Side-chain replacements in a minibinder against a DUF1826 protein

The target is a bacterial DUF1826 domain-containing protein.

Target sequence: MPTDVTSFHVDSAPVEVDTWLCTYLGACSEGLANEDALLKVAITEIRAQLLMEYGGADDEGFAEFLHEHSYDSHYAPRPGAQPYAFGRFALWRIATRWPGSPVPPCVHRAPVNRPGEPRLLLIS

Starting binder sequence: GEKTYEVNDEELAELTGGNPIKVIKDDNTITLPIPKLDEAVFEDKEFRKEKKEVLKELEENFDDEEAAEKLIKKLVKIIAKHQKKVRRRR

Modelled complex:
Amino acid sequence: MPTDVTSFHVDSAPVEVDTWLCTYLGACSEGLANEDALLKVAITEIRAQLLMEYGGADDEGFAEFLHEHSYDSHYAPRPGAQPYAFGRFALWRIATRWPGSPVPPCVHRAPVNRPGEPRLLLIS
Amino acid sequence: GEKTYEVNDEELAELTGGNPIKVIKDDNTITLPIPKLDEAVFEDKEFRKEKKEVLKELEENFDDEEAAEKLIKKLVKIIAKHQKKVRRRR
């Protein structure tokens, strides 16, 4: 199961640390509404594959394995979901997952690299 | 491969608390981390004009690492100028 930035994911932090993203050149990142985001490790087929990779039972050790590999931070869109594009030249707030947050984290992904199409992004 | 380099600028140091900007560049993407930017900078008409020319040149010279680095430094100066302007209005 891929865990790179082109898979829909959330960022995690121990305290409140949001980031801001602006794309000046090239393809934009995409977001996914939380109600449209399915946790990949909760999908039966994917979880079964990861259990085989782990080689043990679906217990606390498996939960630690998922966390260590960041498998528990990646999402799939539900059927029919419509990801939204981050607009160019605008500053987008990326809420992180942190203990006690009053807001859901931003589920997002970077675009796939397109050879010959340079990207410039600003992160604040 | 991925490269990193630092941009040090007196005006930008004021914006970032004295930390240099660590630019990350690979074959297709430049990532420019500048903390604490005000959204109003991006709406300023003069900023929009100044950045447009730099971005055009950067796109044309993206693969020339020395030219791209100079253009990123120029863009940083434009950003710092306008962030300072926004702060002074408040």

All structures and effects on binding described here are computed, and none is measured.

1. The first variant carries F42L, in helix 2 of the binder, where the phenylalanine rests against target Y24 and L91. The modelled interface deteriorates, and the starting sequence remains the working design. No reliable binding arrangement emerges for the variant. Leucine is hydrophobic too, but it probably covers this patch less well than a broad, flat ring.

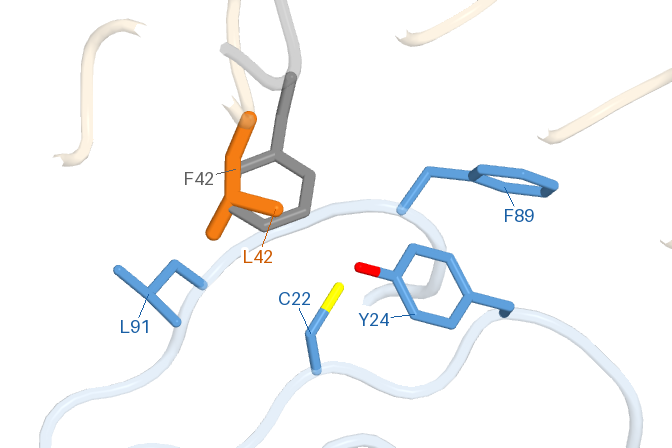
F42L beside target C22, Y24, F89 and L91, with the old side chain in gray, the new one in orange and target residues in blue. Throughout, dashed lines are the polar contacts of just the one model drawn; only those that persist from model to model count as bonds in the text.

2. In binder helix 3, K51R replaces a lysine that only grazes target Y24 and F89. The modelled interface improves greatly, and this variant becomes the working design. Arginine lies against both rings, which its flat, positively charged guanidinium group probably suits better than lysine's small amino group. Elsewhere, binder L75 gains contact with target Y24, while binder L37 leaves target L122.

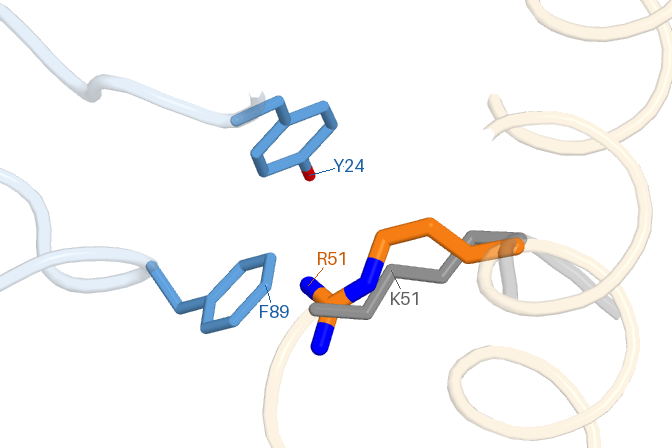
K51R with target Y24 and F89.

3. Binder F62, in a loop, leans on target P118. The replacement F62D is expected to hurt badly and is discarded. The variant cannot be placed on the target with confidence. Aromatic rings pair well with proline, whereas a short, charged aspartate likely offers too little nonpolar surface.

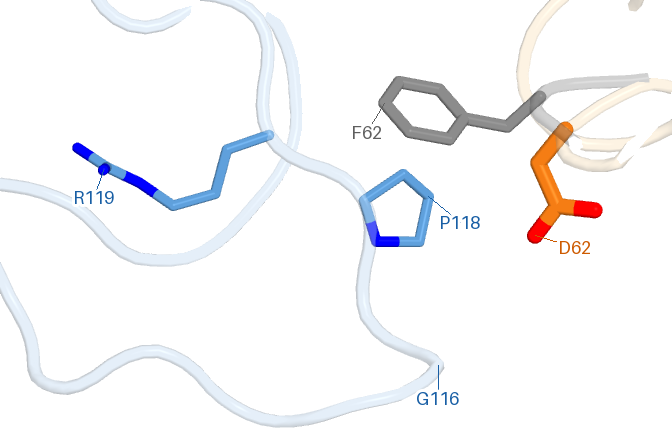
F62D, laid onto the earlier pose, near target G116, P118 and R119.

4. The replacement I30L falls in binder strand 3, where isoleucine forms backbone hydrogen bonds with target R119 and L121 and side-chain contact with L120. The modelled interface deteriorates sharply, so I30 stays. No dependable complex is predicted. Although the two residues are the same size, isoleucine branches at the beta carbon and favors strands, which may help hold the backbone in position for pairing.

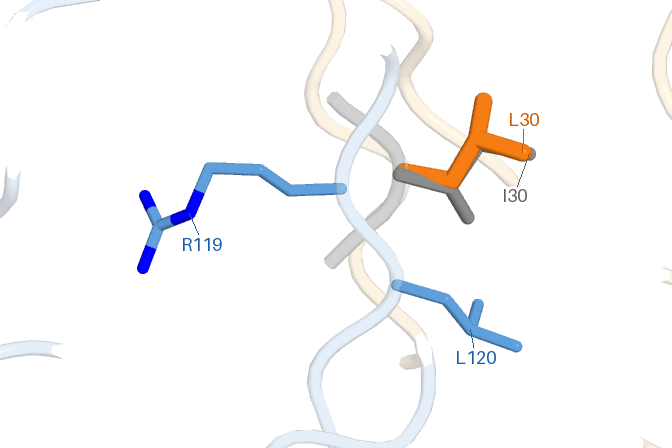
I30L with target R119 and L120.

5. Binder L55, in helix 3, nestles among target Y24, L25 and F89. With L55R the modelled interface deteriorates severely, and the leucine is kept. The variant's placement is uncertain. Arginine suits position 51 beside the same two rings, but here it probably forces a charge into a more enclosed hydrophobic site.

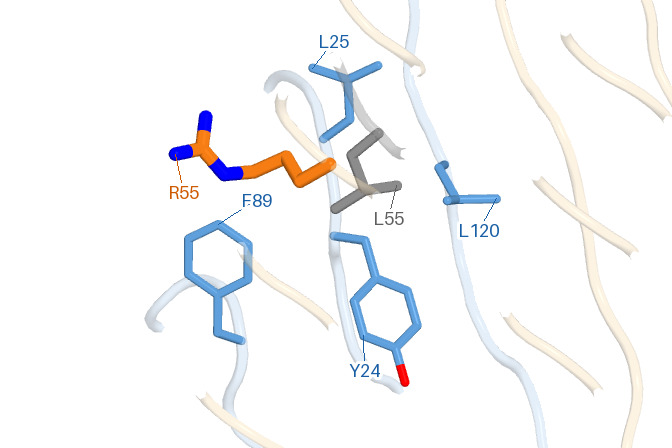
L55R with target Y24, L25, F89 and L120.

6. F62L puts leucine in place of the binder ring that touches target P118. This is expected to hurt, and the working design is unchanged. The leucine reaches target L25 as well as P118, and binder L32 and L37 pick up target L120 and L122, respectively. However, binder F42 loses target Y24, and binder L55 and L58 both lose target L25. The weakened helical packing seems to outweigh the gains.

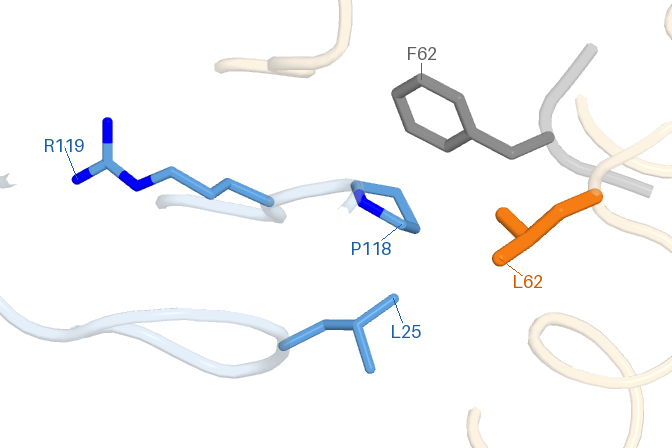
F62L with target L25, P118 and R119.

7. In binder strand 3, L32 pairs its backbone with target L121 and I123 and sets its side chain against L122. The replacement L32H is expected to hurt greatly and is dropped. The prediction settles on no clear binding geometry, perhaps because histidine's polar, rigid ring is a poor neighbor for the target's leucine.

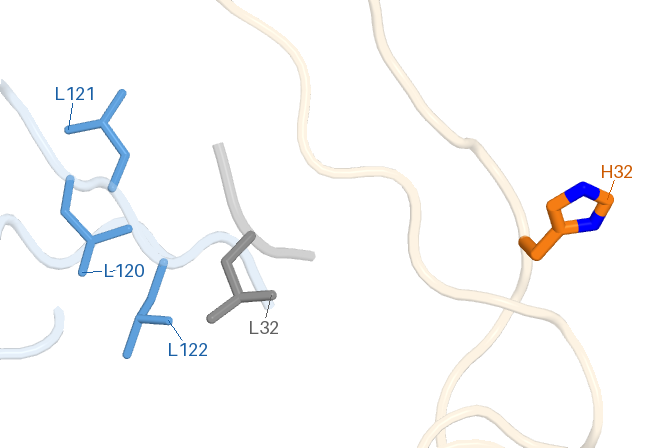
L32H, laid onto the earlier pose, with target L120, L121 and L122.

8. L75G removes a side chain in binder helix 4 that contacts target Y24. The modelled interface deteriorates markedly, so L75 is retained. The variant has no trustworthy position on the target. Glycine leaves a gap and also tends to destabilize helices, so both the contact and the binder's fold may suffer.

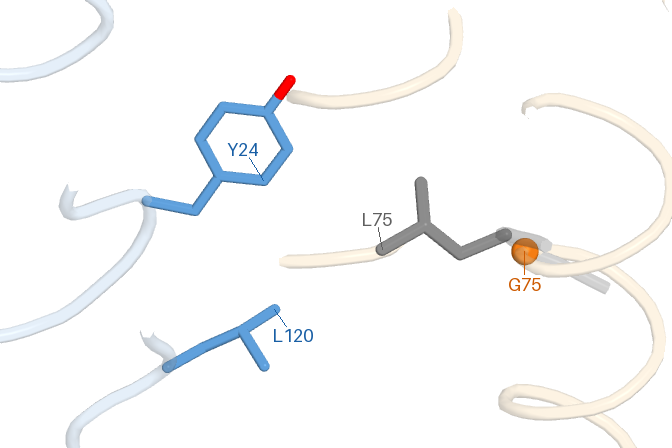
L75G, laid onto the earlier pose, with target Y24 and L120.

9. Binder N28, in the loop before strand 3, hydrogen-bonds to target N113 and the backbone of R114, touches P115, and pairs backbone to backbone with R119. N28E is expected to hurt substantially and is not adopted. No convincing complex forms in the model. Glutamate is longer, charged and unable to donate a side-chain hydrogen bond, so it probably cannot reproduce this network.

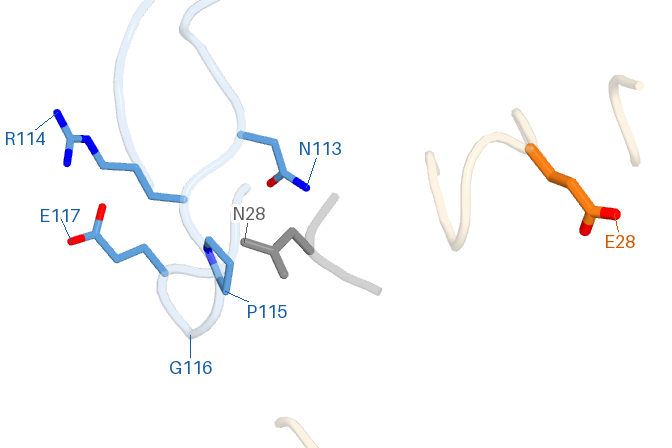
N28E, laid onto the earlier pose, beside target residues N113 through E117.

10. The replacement L58R alters a leucine in binder helix 3 that sits against target L25. A large deterioration of the modelled interface follows, and L58 stays. The binding arrangement is unresolved. As at position 55, a long, charged side chain is a likely mismatch for the nonpolar surface around target L25.

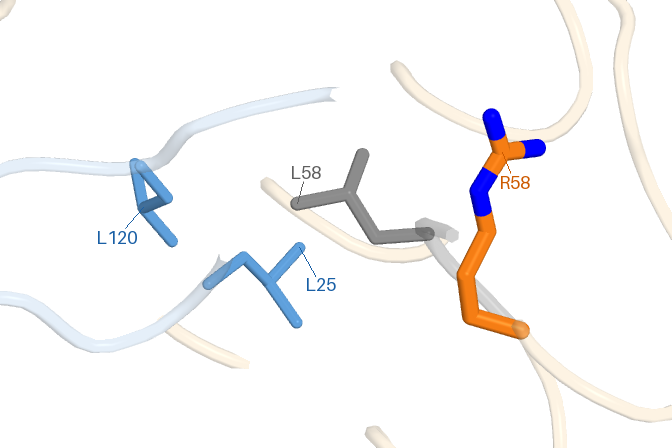
L58R, laid onto the earlier pose, with target L25 and L120.

11. I79V trims one carbon from a residue in binder helix 4 that only brushes target L122. The modelled interface deteriorates steeply, and the variant is set aside. Its placement is unreliable, which so faint a contact does not explain. The isoleucine may instead support the binder's own packing.

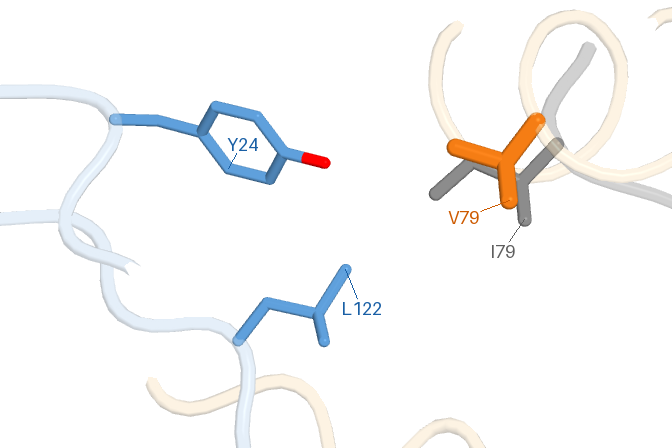
I79V with target Y24 and L122.

12. N28T substitutes threonine for the binder asparagine that engages target N113, R114, P115 and R119. It is expected to hurt severely, leaving the working design as it is. The model finds no firm position for the variant. Threonine can hydrogen-bond, but its shorter, branched side chain may lack the reach and geometry of the amide.

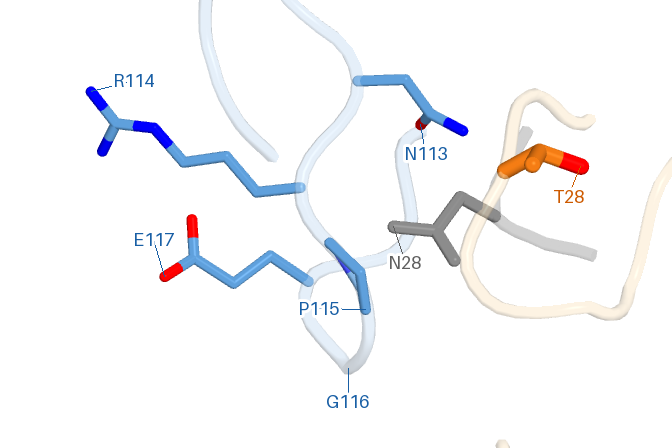
N28T beside target residues N113 through E117.

13. With N28L, the same binder residue, bonded to target N113, R114 and R119, becomes a hydrocarbon of similar shape. The modelled interface deteriorates greatly, and asparagine is kept. Again the complex is ill defined. Taken together, the three replacements suggest that neither size nor polarity alone suffices, and that this site needs the short amide.

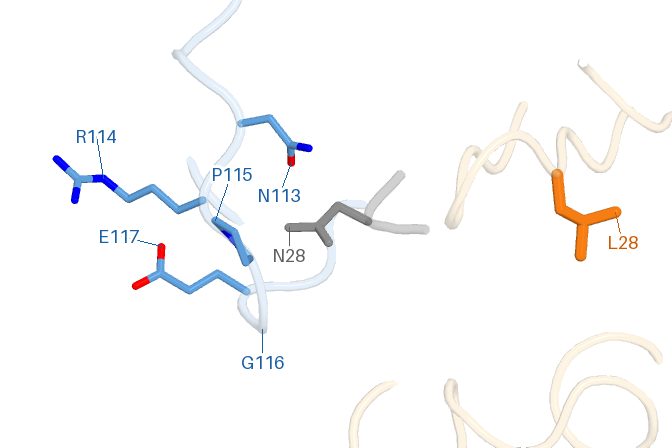
N28L, laid onto the earlier pose, beside target residues N113 through E117.

14. E59K reverses the charge of a residue in binder helix 3 that lightly touches target L25 and P118. The replacement is expected to help and joins K51R in the working design. Lysine touches the same residues just as lightly, and two hydrogen bonds disappear, from binder N28 to the backbone of target R114 and from the backbone of binder K36 to target S124. The contacts therefore do not account for the gain. A longer-range attraction to the target, which is acidic overall, is one possibility.

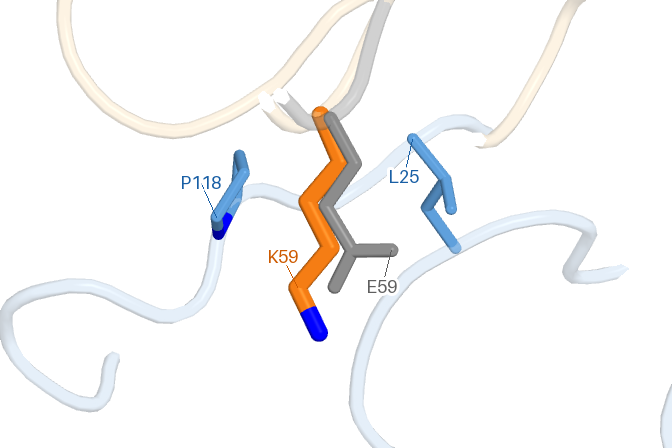
E59K with target L25 and P118.

15. Binder F42 now contacts target C22, Y24, F89 and L91, and F42Q exchanges its ring for an amide. The modelled interface is essentially unchanged in quality, so the working design keeps F42. Glutamine lies against target Y24 and hydrogen-bonds to it and to the backbone of F89. Binder K36 gains contact with target W20, while the backbone of binder I34 loses its bond to target S124. The glutamine's hydrogen bonds plausibly compensate for lost ring packing, something leucine could not do in the starting design.

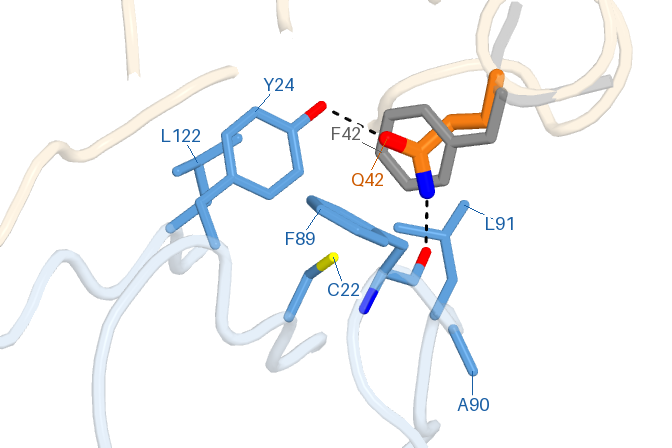
F42Q with target C22, Y24, F89, A90, L91 and L122.

16. F62W enlarges the binder ring that rests on target P118. The modelled interface deteriorates heavily, and the variant is not carried forward. Tryptophan spreads over target L25, P118 and R119, and new contacts appear elsewhere, including a hydrogen bond from binder D27 to target N113. Yet binder N28 loses its hold on N113, and binder L37 leaves target L91. The extra bulk may disturb the neighboring fit, so a wider footprint is not necessarily a better one.

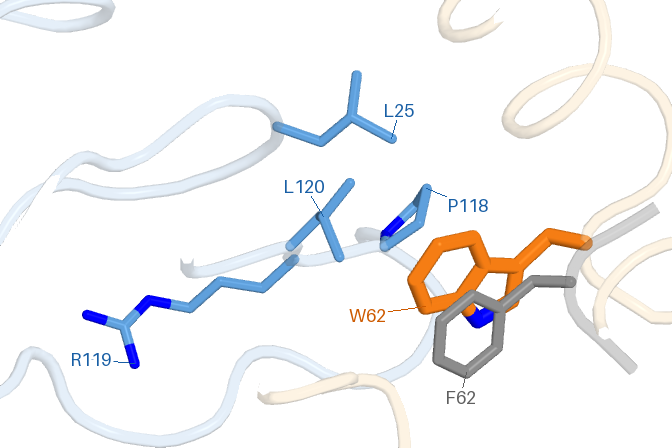
F62W with target L25, P118, R119 and L120.

17. D44Y changes a binder loop residue that has no lasting contact with the target. It is expected to hurt considerably, so D44 remains. Tyrosine makes no steady contact either, but the binder shifts on the target, its E39 losing target L91 and its L58 losing target L25. The effect appears indirect, perhaps arising from a change in how the loop positions the adjoining helices.

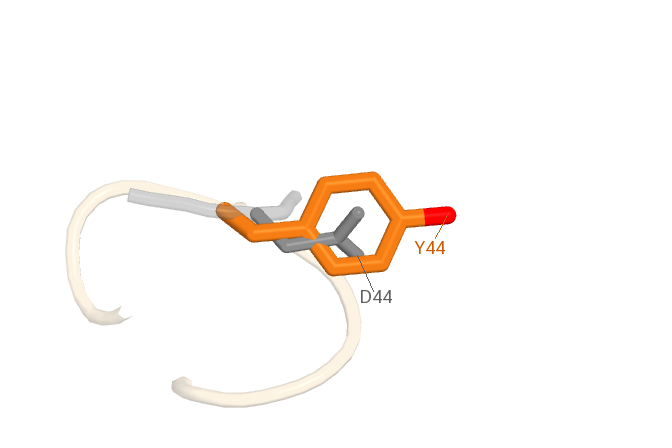
D44Y, with the earlier binder laid onto the new pose and no target residue close enough to draw.

18. F62L is now made in the working design that includes E59K, where binder F62 still contacts target P118. The modelled interface deteriorates sharply, and phenylalanine is retained. Leucine touches only P118 this time. Binder D27 and N28 gain hydrogen bonds to the target loop at N113 and R114, but binder L32 trades target L122 for L120, and binder L37 loses target L91. In both backgrounds, leucine seems to unsettle packing well beyond its own site.

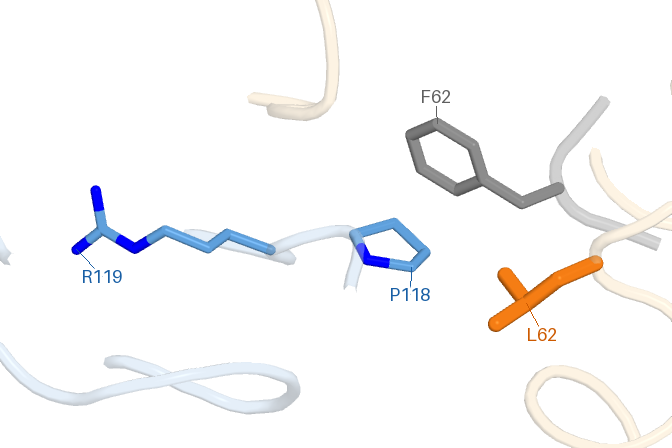
F62L with target P118 and R119.

The best design carries K51R and E59K. Its interface is modelled with confidence and is predicted to be far better than that of the starting design.

Final binder sequence: GEKTYEVNDEELAELTGGNPIKVIKDDNTITLPIPKLDEAVFEDKEFRKERKEVLKELKENFDDEEAAEKLIKKLVKIIAKHQKKVRRRR

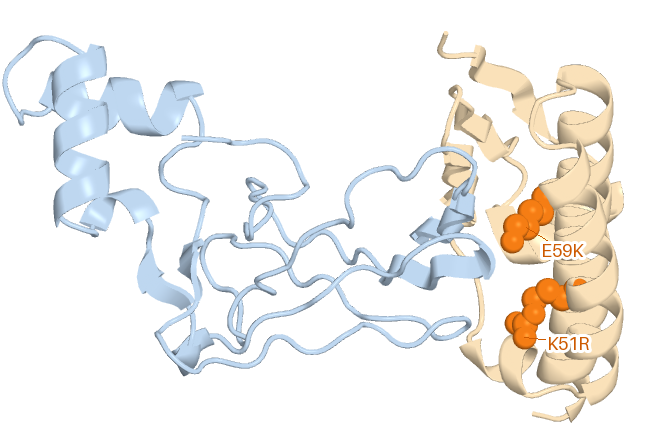
The final complex, with the target in pale blue, the binder in pale orange and the side chains that differ from the start as orange spheres.

The predictions favor a binder that pairs a strand with target residues R119 to S124, using the backbone of binder N28, I30, L32 and I34. Along this strand they favor isoleucine at 30 against target L120 and leucine at 32 against target L122, with asparagine at 28 bonding to target N113.

Beside the strand, the predictions favor covering target Y24, L25, F89 and L91. Binder positions 55, 58 and 75 suit leucine, and position 51 suits arginine against the aromatic rings. Position 42 accepts phenylalanine or a hydrogen-bonding glutamine, but leucine fares worse. At 62, phenylalanine on target P118 outperforms aspartate, leucine and tryptophan, and at 59 lysine is preferred to glutamate.

The models argue against charged or polar replacements at binder 32, 55 and 58, and against smaller side chains at 75 and 79. They also caution against assuming that a conservative replacement such as I30L, or one away from the target such as D44Y, is harmless.